Interviewer: The target is CheD, a probable chemoreceptor glutamine deamidase: MNDAPNIYTVGVGDAKIARAPNQLKTLLGSCIGIALYDPIVKVGGILHIMLPKKIGNDQKLTKYADPGLPFFIGQIIKNGGASKNTLLAKIFGGAKMFETAGKLINIGEKNEHEVRRILKEEGIKIVAAKTGGTKGYNIALDTTTGNVECRIFGEAVCIY

The starting antibody Fv is: VH: QVQLVQSGAEVKKPGSSVKVSCKASGGDDLFPGTSWVRQAPGQGLEYLGYIDEVDDITRYNQKFKGRVTITADKSTSTAYMELSSLRSEDTAVYYCARLIYDDSGILWSLYWGQGTMVTVSS VL: DVVMTQSPLSLPVTLGQPASISCRSSQSVASSEGKFLFYWFQQRPGQSPRRLIYKASDRVSGVPDRFSGSGSGTDFTLKISRVEAEDVGVYYCMQFDEGAETFGQGTKLEIK

Backbone model:
């Protein structure tokens, strides 16, 4: 009997964790997708942040790189059984998809900077990155392999 | 559907100041940027300034030479524009335009408030 | 300072006919990744302006495909392939470069 893998969609400002053989996918624009993967226990997750830092009274931590990414790392360790020493990161998105103020308000660049800062502080290695550009990304993390399939409209599919 | 709601119309005397507010109605309260534009009666649109609400950086149209102050209150998700030393030629409708995340297009889109009429008369 | 010049300023059009509005910038409009930071807005009578076109040629979601934008550098064009009654209003071009938004003077579109 064959079990088909479940495919979990990670929404804007949200995060999910999955185990082999399941997959996680998300659609990115100016937001950043952080794929965390532990190749030893074959558990992974995607965090889809919108802004670099928490603002105002918003209760949903996963909208923000700070504090959402530290929170997500804690969740994949505690609930996923991952080890910080074996977790690897891959980051995607951060496209320049503003309708105004391109250089003045570069949310993608600000998100990427904060994500990289936090991962460095946590001691988690970034082993792949596909960030920037001007088009949206579809990414899918395969928790069996740790591979991330990256699709941009009109371009060849890349595996990271 | 997100709507931007501005404060009500004001009648002011020359030399005074006016402060116009702009707040989102419904949806998420994430506003990385707000710009302010005015339109005098029968005239075109004129840019006043802009605030980057992520880094709290402001930029102003030099025509106003320090008469405009743009601020934001992140705890209430409200942007403000204050125009001082009012003149009769400052009579206009004042609009805010704010970046709001558009789920359908996966991008930050610019949405406009309903406008605030400011009348300066002696 | 950048000056945005629209032509024509008044555009009476017969229903169902095409319309074309030109906008010229006094300086080359800033670009990002080959896309110009250039916009078209529509202001219907008694309403706030709304976006039609961003990045010179990209339609905002919900804008009918009869609206199209083109151009590069200093010269940009908005076209309406078949004018409908709801298209009456004033059309503005705008560019944005490092904190400066500059609008054209507007083109009033009317039905003959």

Where do they meet?

Designer: Mostly on target loops. Numbering each chain sequentially, the heavy chain covers hydrophobic target M50, L51, L104 and I105, while target E99 and K110 offer salt bridges. All structures and binding changes here are predicted, not measured.

Interviewer: What does heavy-chain L30W/R59T with light-chain E33N do to affinity?

Designer: The leucine rests against target M50, L51 and Y64, the arginine grazes L104, and the glutamate touches T134. Predicted affinity falls sharply. No reliable pose emerges, so contacts cannot explain why.

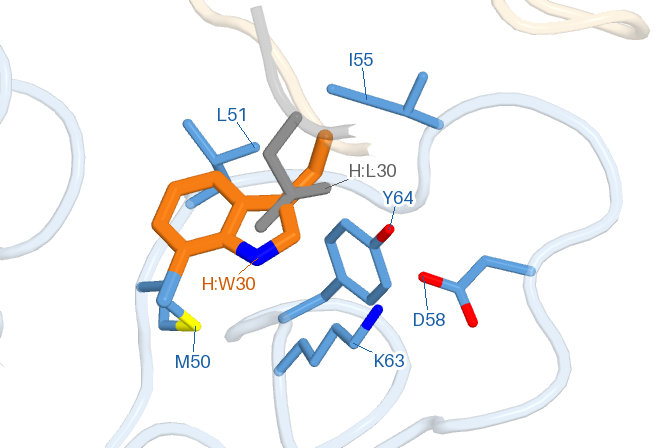
Heavy-chain L30W, old side chain gray and new orange, is shown with target M50, L51 and Y64 in blue. Each close-up shows one of several predicted models, with close polar atoms joined by dashes; the text goes by what most predictions agree on, which may be fewer bonds.

Interviewer: Would dropping heavy-chain Y50M/W108K with light-chain E98Q mean missing a better binder?

Designer: The tyrosine contacts target L104 and I105, the tryptophan S30, M50, L51 and F98, and the glutamate brushes K103. No, drop it; predicted binding declines steeply. The pose is uncertain, but lysine probably suits that hydrophobic patch poorly.

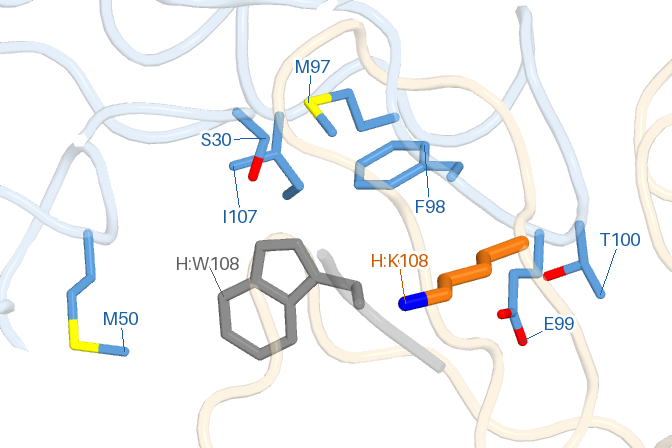
Heavy-chain W108K is overlaid on the earlier pose near target S30, M50 and F98.

Interviewer: With heavy-chain Y50F/I106V/S109R, would the complex be more or less stable?

Designer: The tyrosine meets target L104 and I105, the isoleucine L27, G29 and M97, and the serine scarcely reaches E99. Much more stable, by prediction; this becomes the running best. Phenylalanine keeps the tyrosine's contacts, valine loses target M97, and arginine forms a salt bridge with target E99. That pairing plausibly helps, though no mutation is isolated.

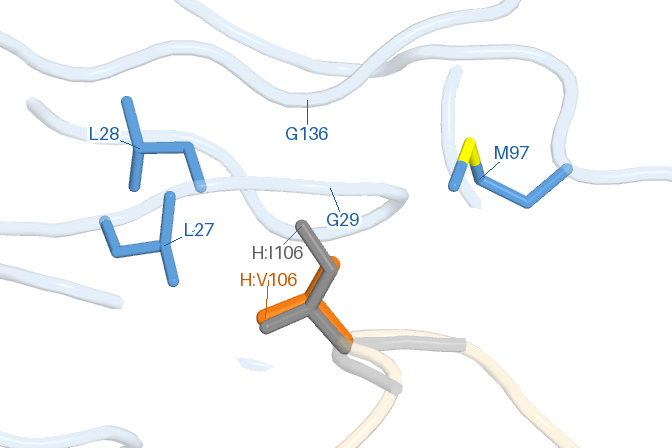
Heavy-chain I106V is shown with target L27, G29 and M97.

Interviewer: Predict how heavy-chain D55P with light-chain Y54F shifts affinity.

Designer: The aspartate pairs with target K110, and the tyrosine lies against E99. Downward; affinity likely drops a long way. There is no dependable pose, but proline removes a charge and may distort the loop.

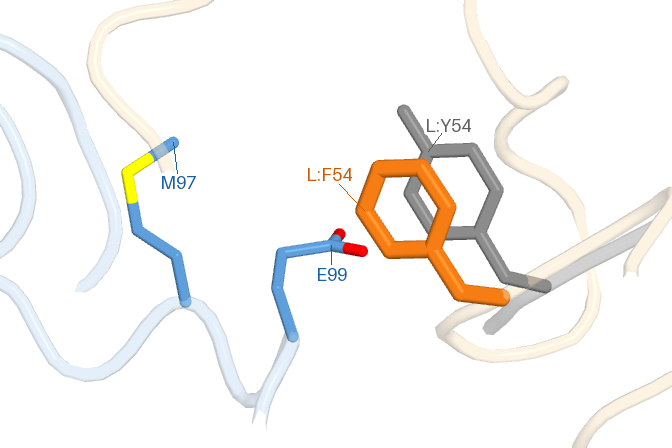
Light-chain Y54F is shown with target M97 and E99.

Interviewer: After heavy-chain D28Q/F31W with light-chain L37Q, how well does it bind?

Designer: The aspartate sits near like-charged target D58 and has a backbone hydrogen bond with K63. The phenylalanine skims target I55, and the leucine contacts F98 and K103. Probably far less well than the running best. The placement is unresolved, leaving the cause open.

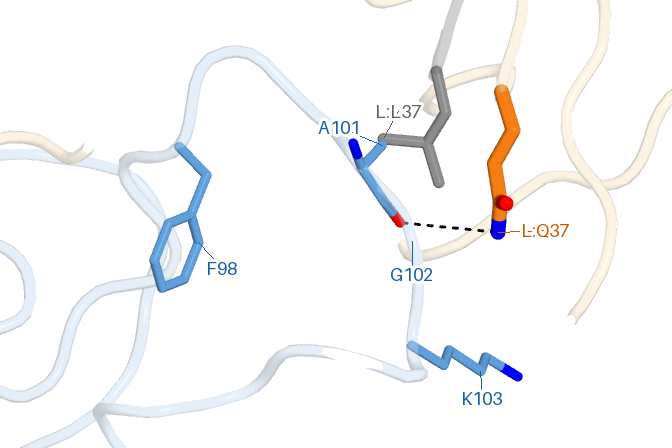
Light-chain L37Q is shown with target F98 and K103.

Interviewer: What does heavy-chain V54I/V106G do to affinity?

Designer: The first valine, in CDR-H2, contacts target P52, K53 and K110; the second, in CDR-H3, touches L27 and G29. It raises predicted affinity, and both mutations join the running best. Isoleucine also reaches target I105, while glycine's backbone hydrogen-bonds to target S30. Fuller packing, a closer backbone approach or both may be responsible.

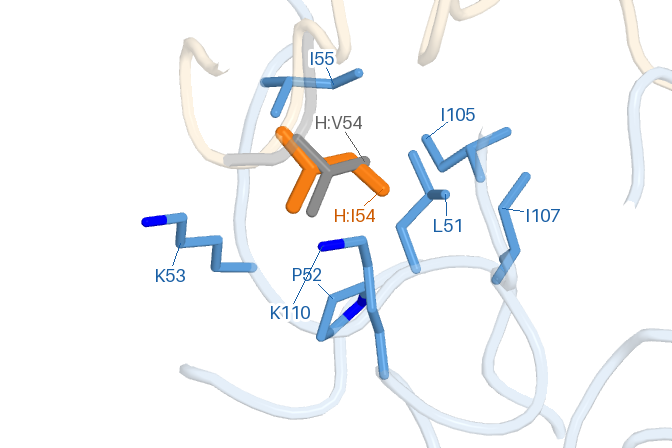
Heavy-chain V54I is shown with target P52, K53, I105 and K110.

Interviewer: Would dropping heavy-chain L30W with light-chain E101I mean missing a better binder?

Designer: The leucine sits against target M50, L51 and Y64, and the glutamate grazes L104. No; predicted binding is far weaker. Isoleucine settles against target L104. Tryptophan hydrogen-bonds to target D58 and Y64 but leaves M50, and nearby contacts with target K53 and N57 disappear. Its bulk may displace its neighbours.

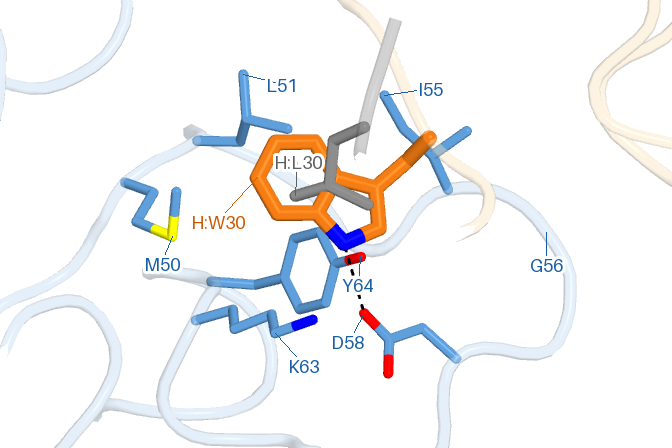
Heavy-chain L30W is shown with target M50, L51, D58 and Y64.

Interviewer: With heavy-chain W108P and light-chain E33N, is the complex more or less stable?

Designer: The tryptophan now covers target M50, L51 and I107, and the glutamate touches T134. Much less stable in the prediction. The binder shifts, with proline on target F98 and asparagine just brushing M97. Uncovering the hydrophobic patch is the likely cost.

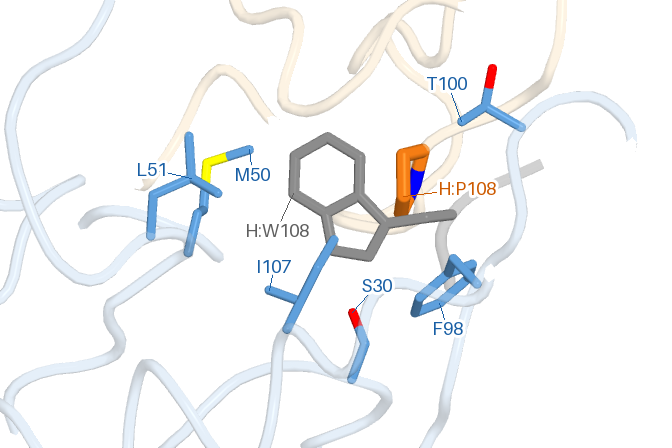
Heavy-chain W108P is shown with target M50, L51, F98 and I107.

Interviewer: Predict how heavy-chain D55G with light-chain L37E shifts affinity.

Designer: The aspartate bridges target K53 and K110, and the leucine lies against F98 and K103. Steeply downward, by prediction. No trustworthy pose results, but glycine cannot make those salt bridges, and glutamate may sit poorly beside an aromatic ring.

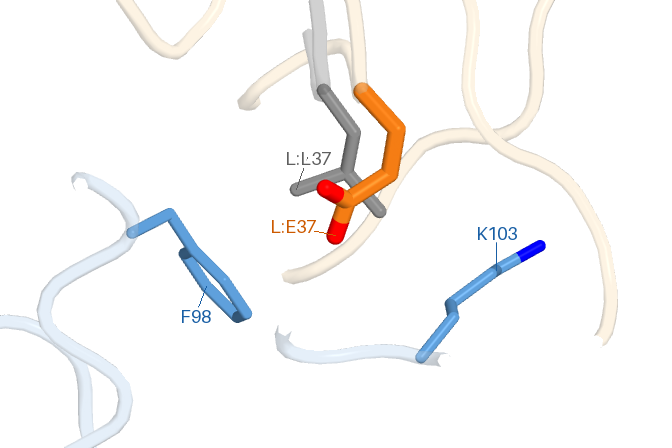
Light-chain L37E is overlaid on the earlier pose near target F98 and K103.

Interviewer: After heavy-chain L30I/R109F with light-chain E33R, how well does it bind?

Designer: The leucine contacts target M50, L51 and Y64, the arginine pairs with E99, and the glutamate meets T134. Probably much less well. Losing the salt bridge may contribute, though the structure is too uncertain to tell.

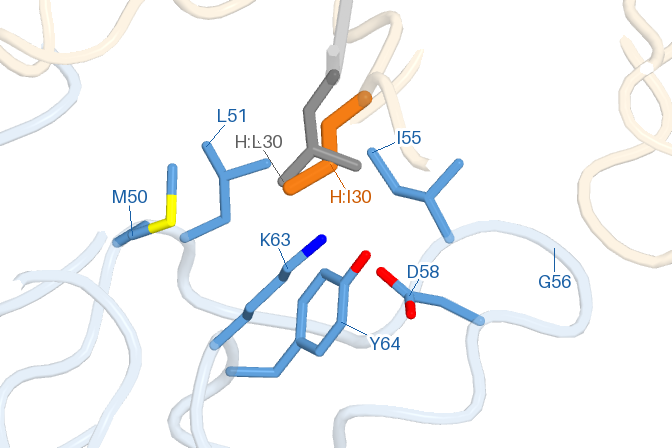
Heavy-chain L30I is shown with target M50, L51 and Y64.

Interviewer: What does heavy-chain R109Y with light-chain E33D do to affinity?

Designer: The arginine pairs with target E99, and the glutamate touches T134. It lowers predicted affinity. Both replacements keep those neighbours, but tyrosine cannot form the salt bridge. That suggests the charge matters, even though heavy-chain D28 gains a bridge to target K63.

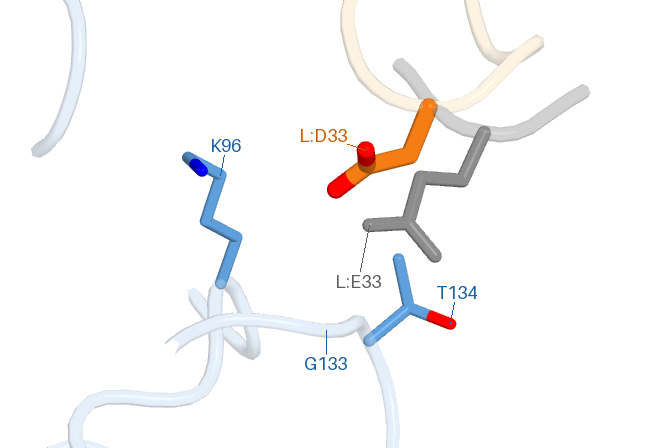
Light-chain E33D is shown with target K96, G133 and T134.

Interviewer: Would dropping heavy-chain I54Q/L99W with light-chain S32Y mean missing a better binder?

Designer: The isoleucine contacts target P52, K53, I105 and K110, the leucine T100, and the serine skims K96 and F98. No; expected binding declines sharply. Without a credible pose, lost hydrophobic packing and crowding by larger rings are only guesses.

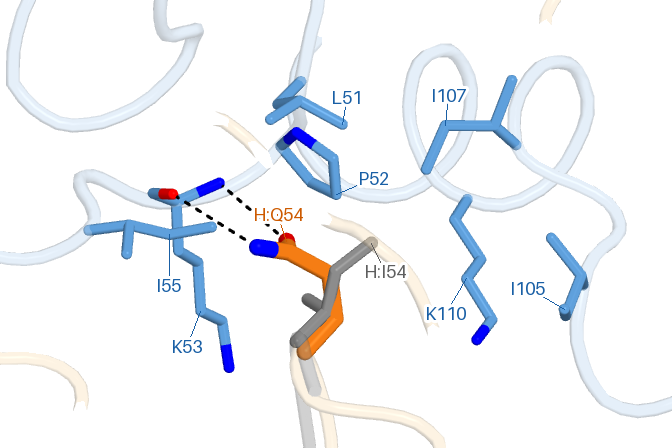
Heavy-chain I54Q is shown with target P52, K53, I105 and K110.

Interviewer: With heavy-chain I54V and light-chain S32H/E33N, is the complex more or less stable?

Designer: The isoleucine and serine have the contacts just described, and the glutamate meets target T134. Less stable, as modelled. Valine keeps target P52 and K53 but loses I105 and K110, and neither new light-chain residue holds a steady contact. Losses on either chain could account for it.

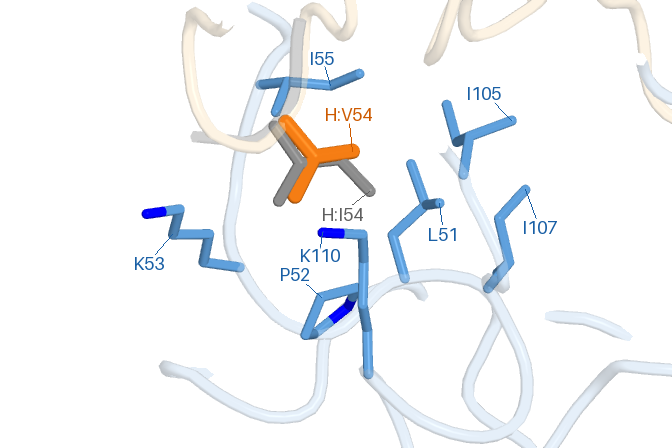
Heavy-chain I54V is shown with target P52, K53, I105 and K110.

Interviewer: Predict how heavy-chain D52W with light-chain E33L shifts affinity.

Designer: The aspartate touches target I105 and pairs with K110, and the glutamate rests on T134. Downward; affinity likely falls greatly. The pose is unsettled, but tryptophan removes a charge partner and may not fit.

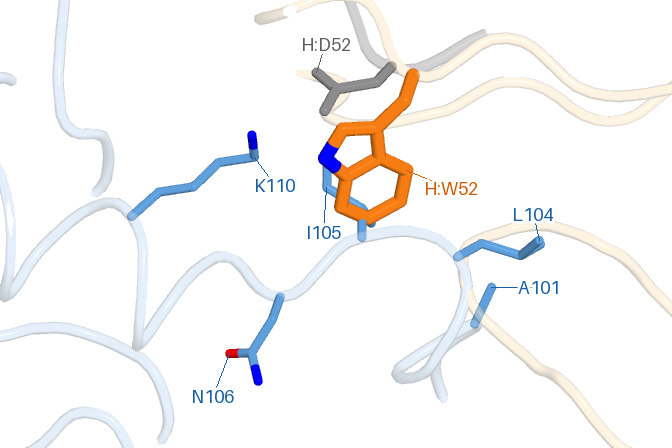
Heavy-chain D52W is overlaid on the earlier pose near target I105 and K110.

Interviewer: After heavy-chain D55Y with light-chain E33Y, how well does it bind?

Designer: The aspartate bridges target K53 and K110, and the glutamate touches T134. Probably far less well. The heavy-chain tyrosine lies against target P52 and both lysines, while the light-chain one finds no lasting contact. Packing seems a poor substitute for the salt bridges.

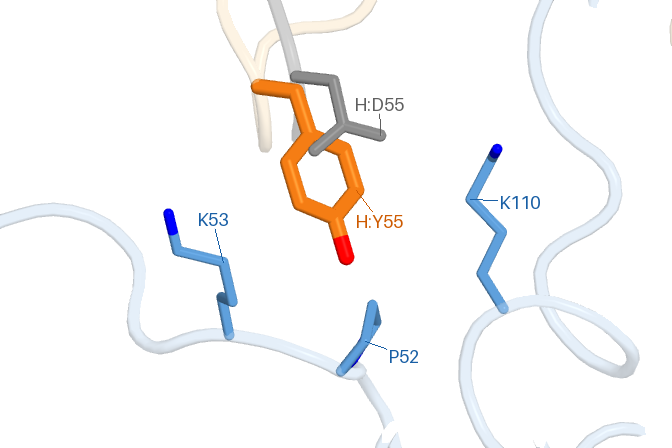
Heavy-chain D55Y is shown with target P52, K53 and K110.

Interviewer: Which variant ranks best overall?

Designer: The one carrying heavy-chain Y50F/V54I/I106G/S109R relative to the start. It is predicted to bind far better, with moderate confidence in its interface: VH: QVQLVQSGAEVKKPGSSVKVSCKASGGDDLFPGTSWVRQAPGQGLEYLGFIDEIDDITRYNQKFKGRVTITADKSTSTAYMELSSLRSEDTAVYYCARLIYDDSGGLWRLYWGQGTMVTVSS VL: DVVMTQSPLSLPVTLGQPASISCRSSQSVASSEGKFLFYWFQQRPGQSPRRLIYKASDRVSGVPDRFSGSGSGTDFTLKISRVEAEDVGVYYCMQFDEGAETFGQGTKLEIK

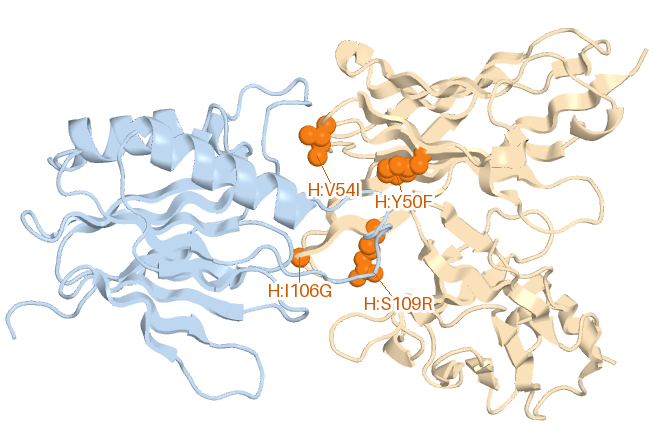
The whole complex shows the target in pale blue, the binder in pale orange and side chains changed from the start as orange spheres.

Interviewer: What does this target want from a binder?

Designer: The predictions favor hydrophobic packing flanked by complementary charges. Heavy-chain L30 and W108 cover target M50 and L51, while aromatic heavy-chain F50 and branched I54 meet target I105. Acidic heavy-chain D52 and D55 pair with target K110, the latter also with target K53. Basic heavy-chain R109 and light-chain R51 pair with target E99. Heavy-chain G106 offers its backbone to target S30, and light-chain L37 gives target F98 a nonpolar neighbour.

They disfavor tryptophan at heavy-chain 30, replacing heavy-chain W108, removing the heavy-chain salt bridges, and polar side chains at heavy-chain 54 or light-chain 37. No variant replacing light-chain E33 improves predicted binding either. Because every variant combines mutations, each of these preferences remains an inference.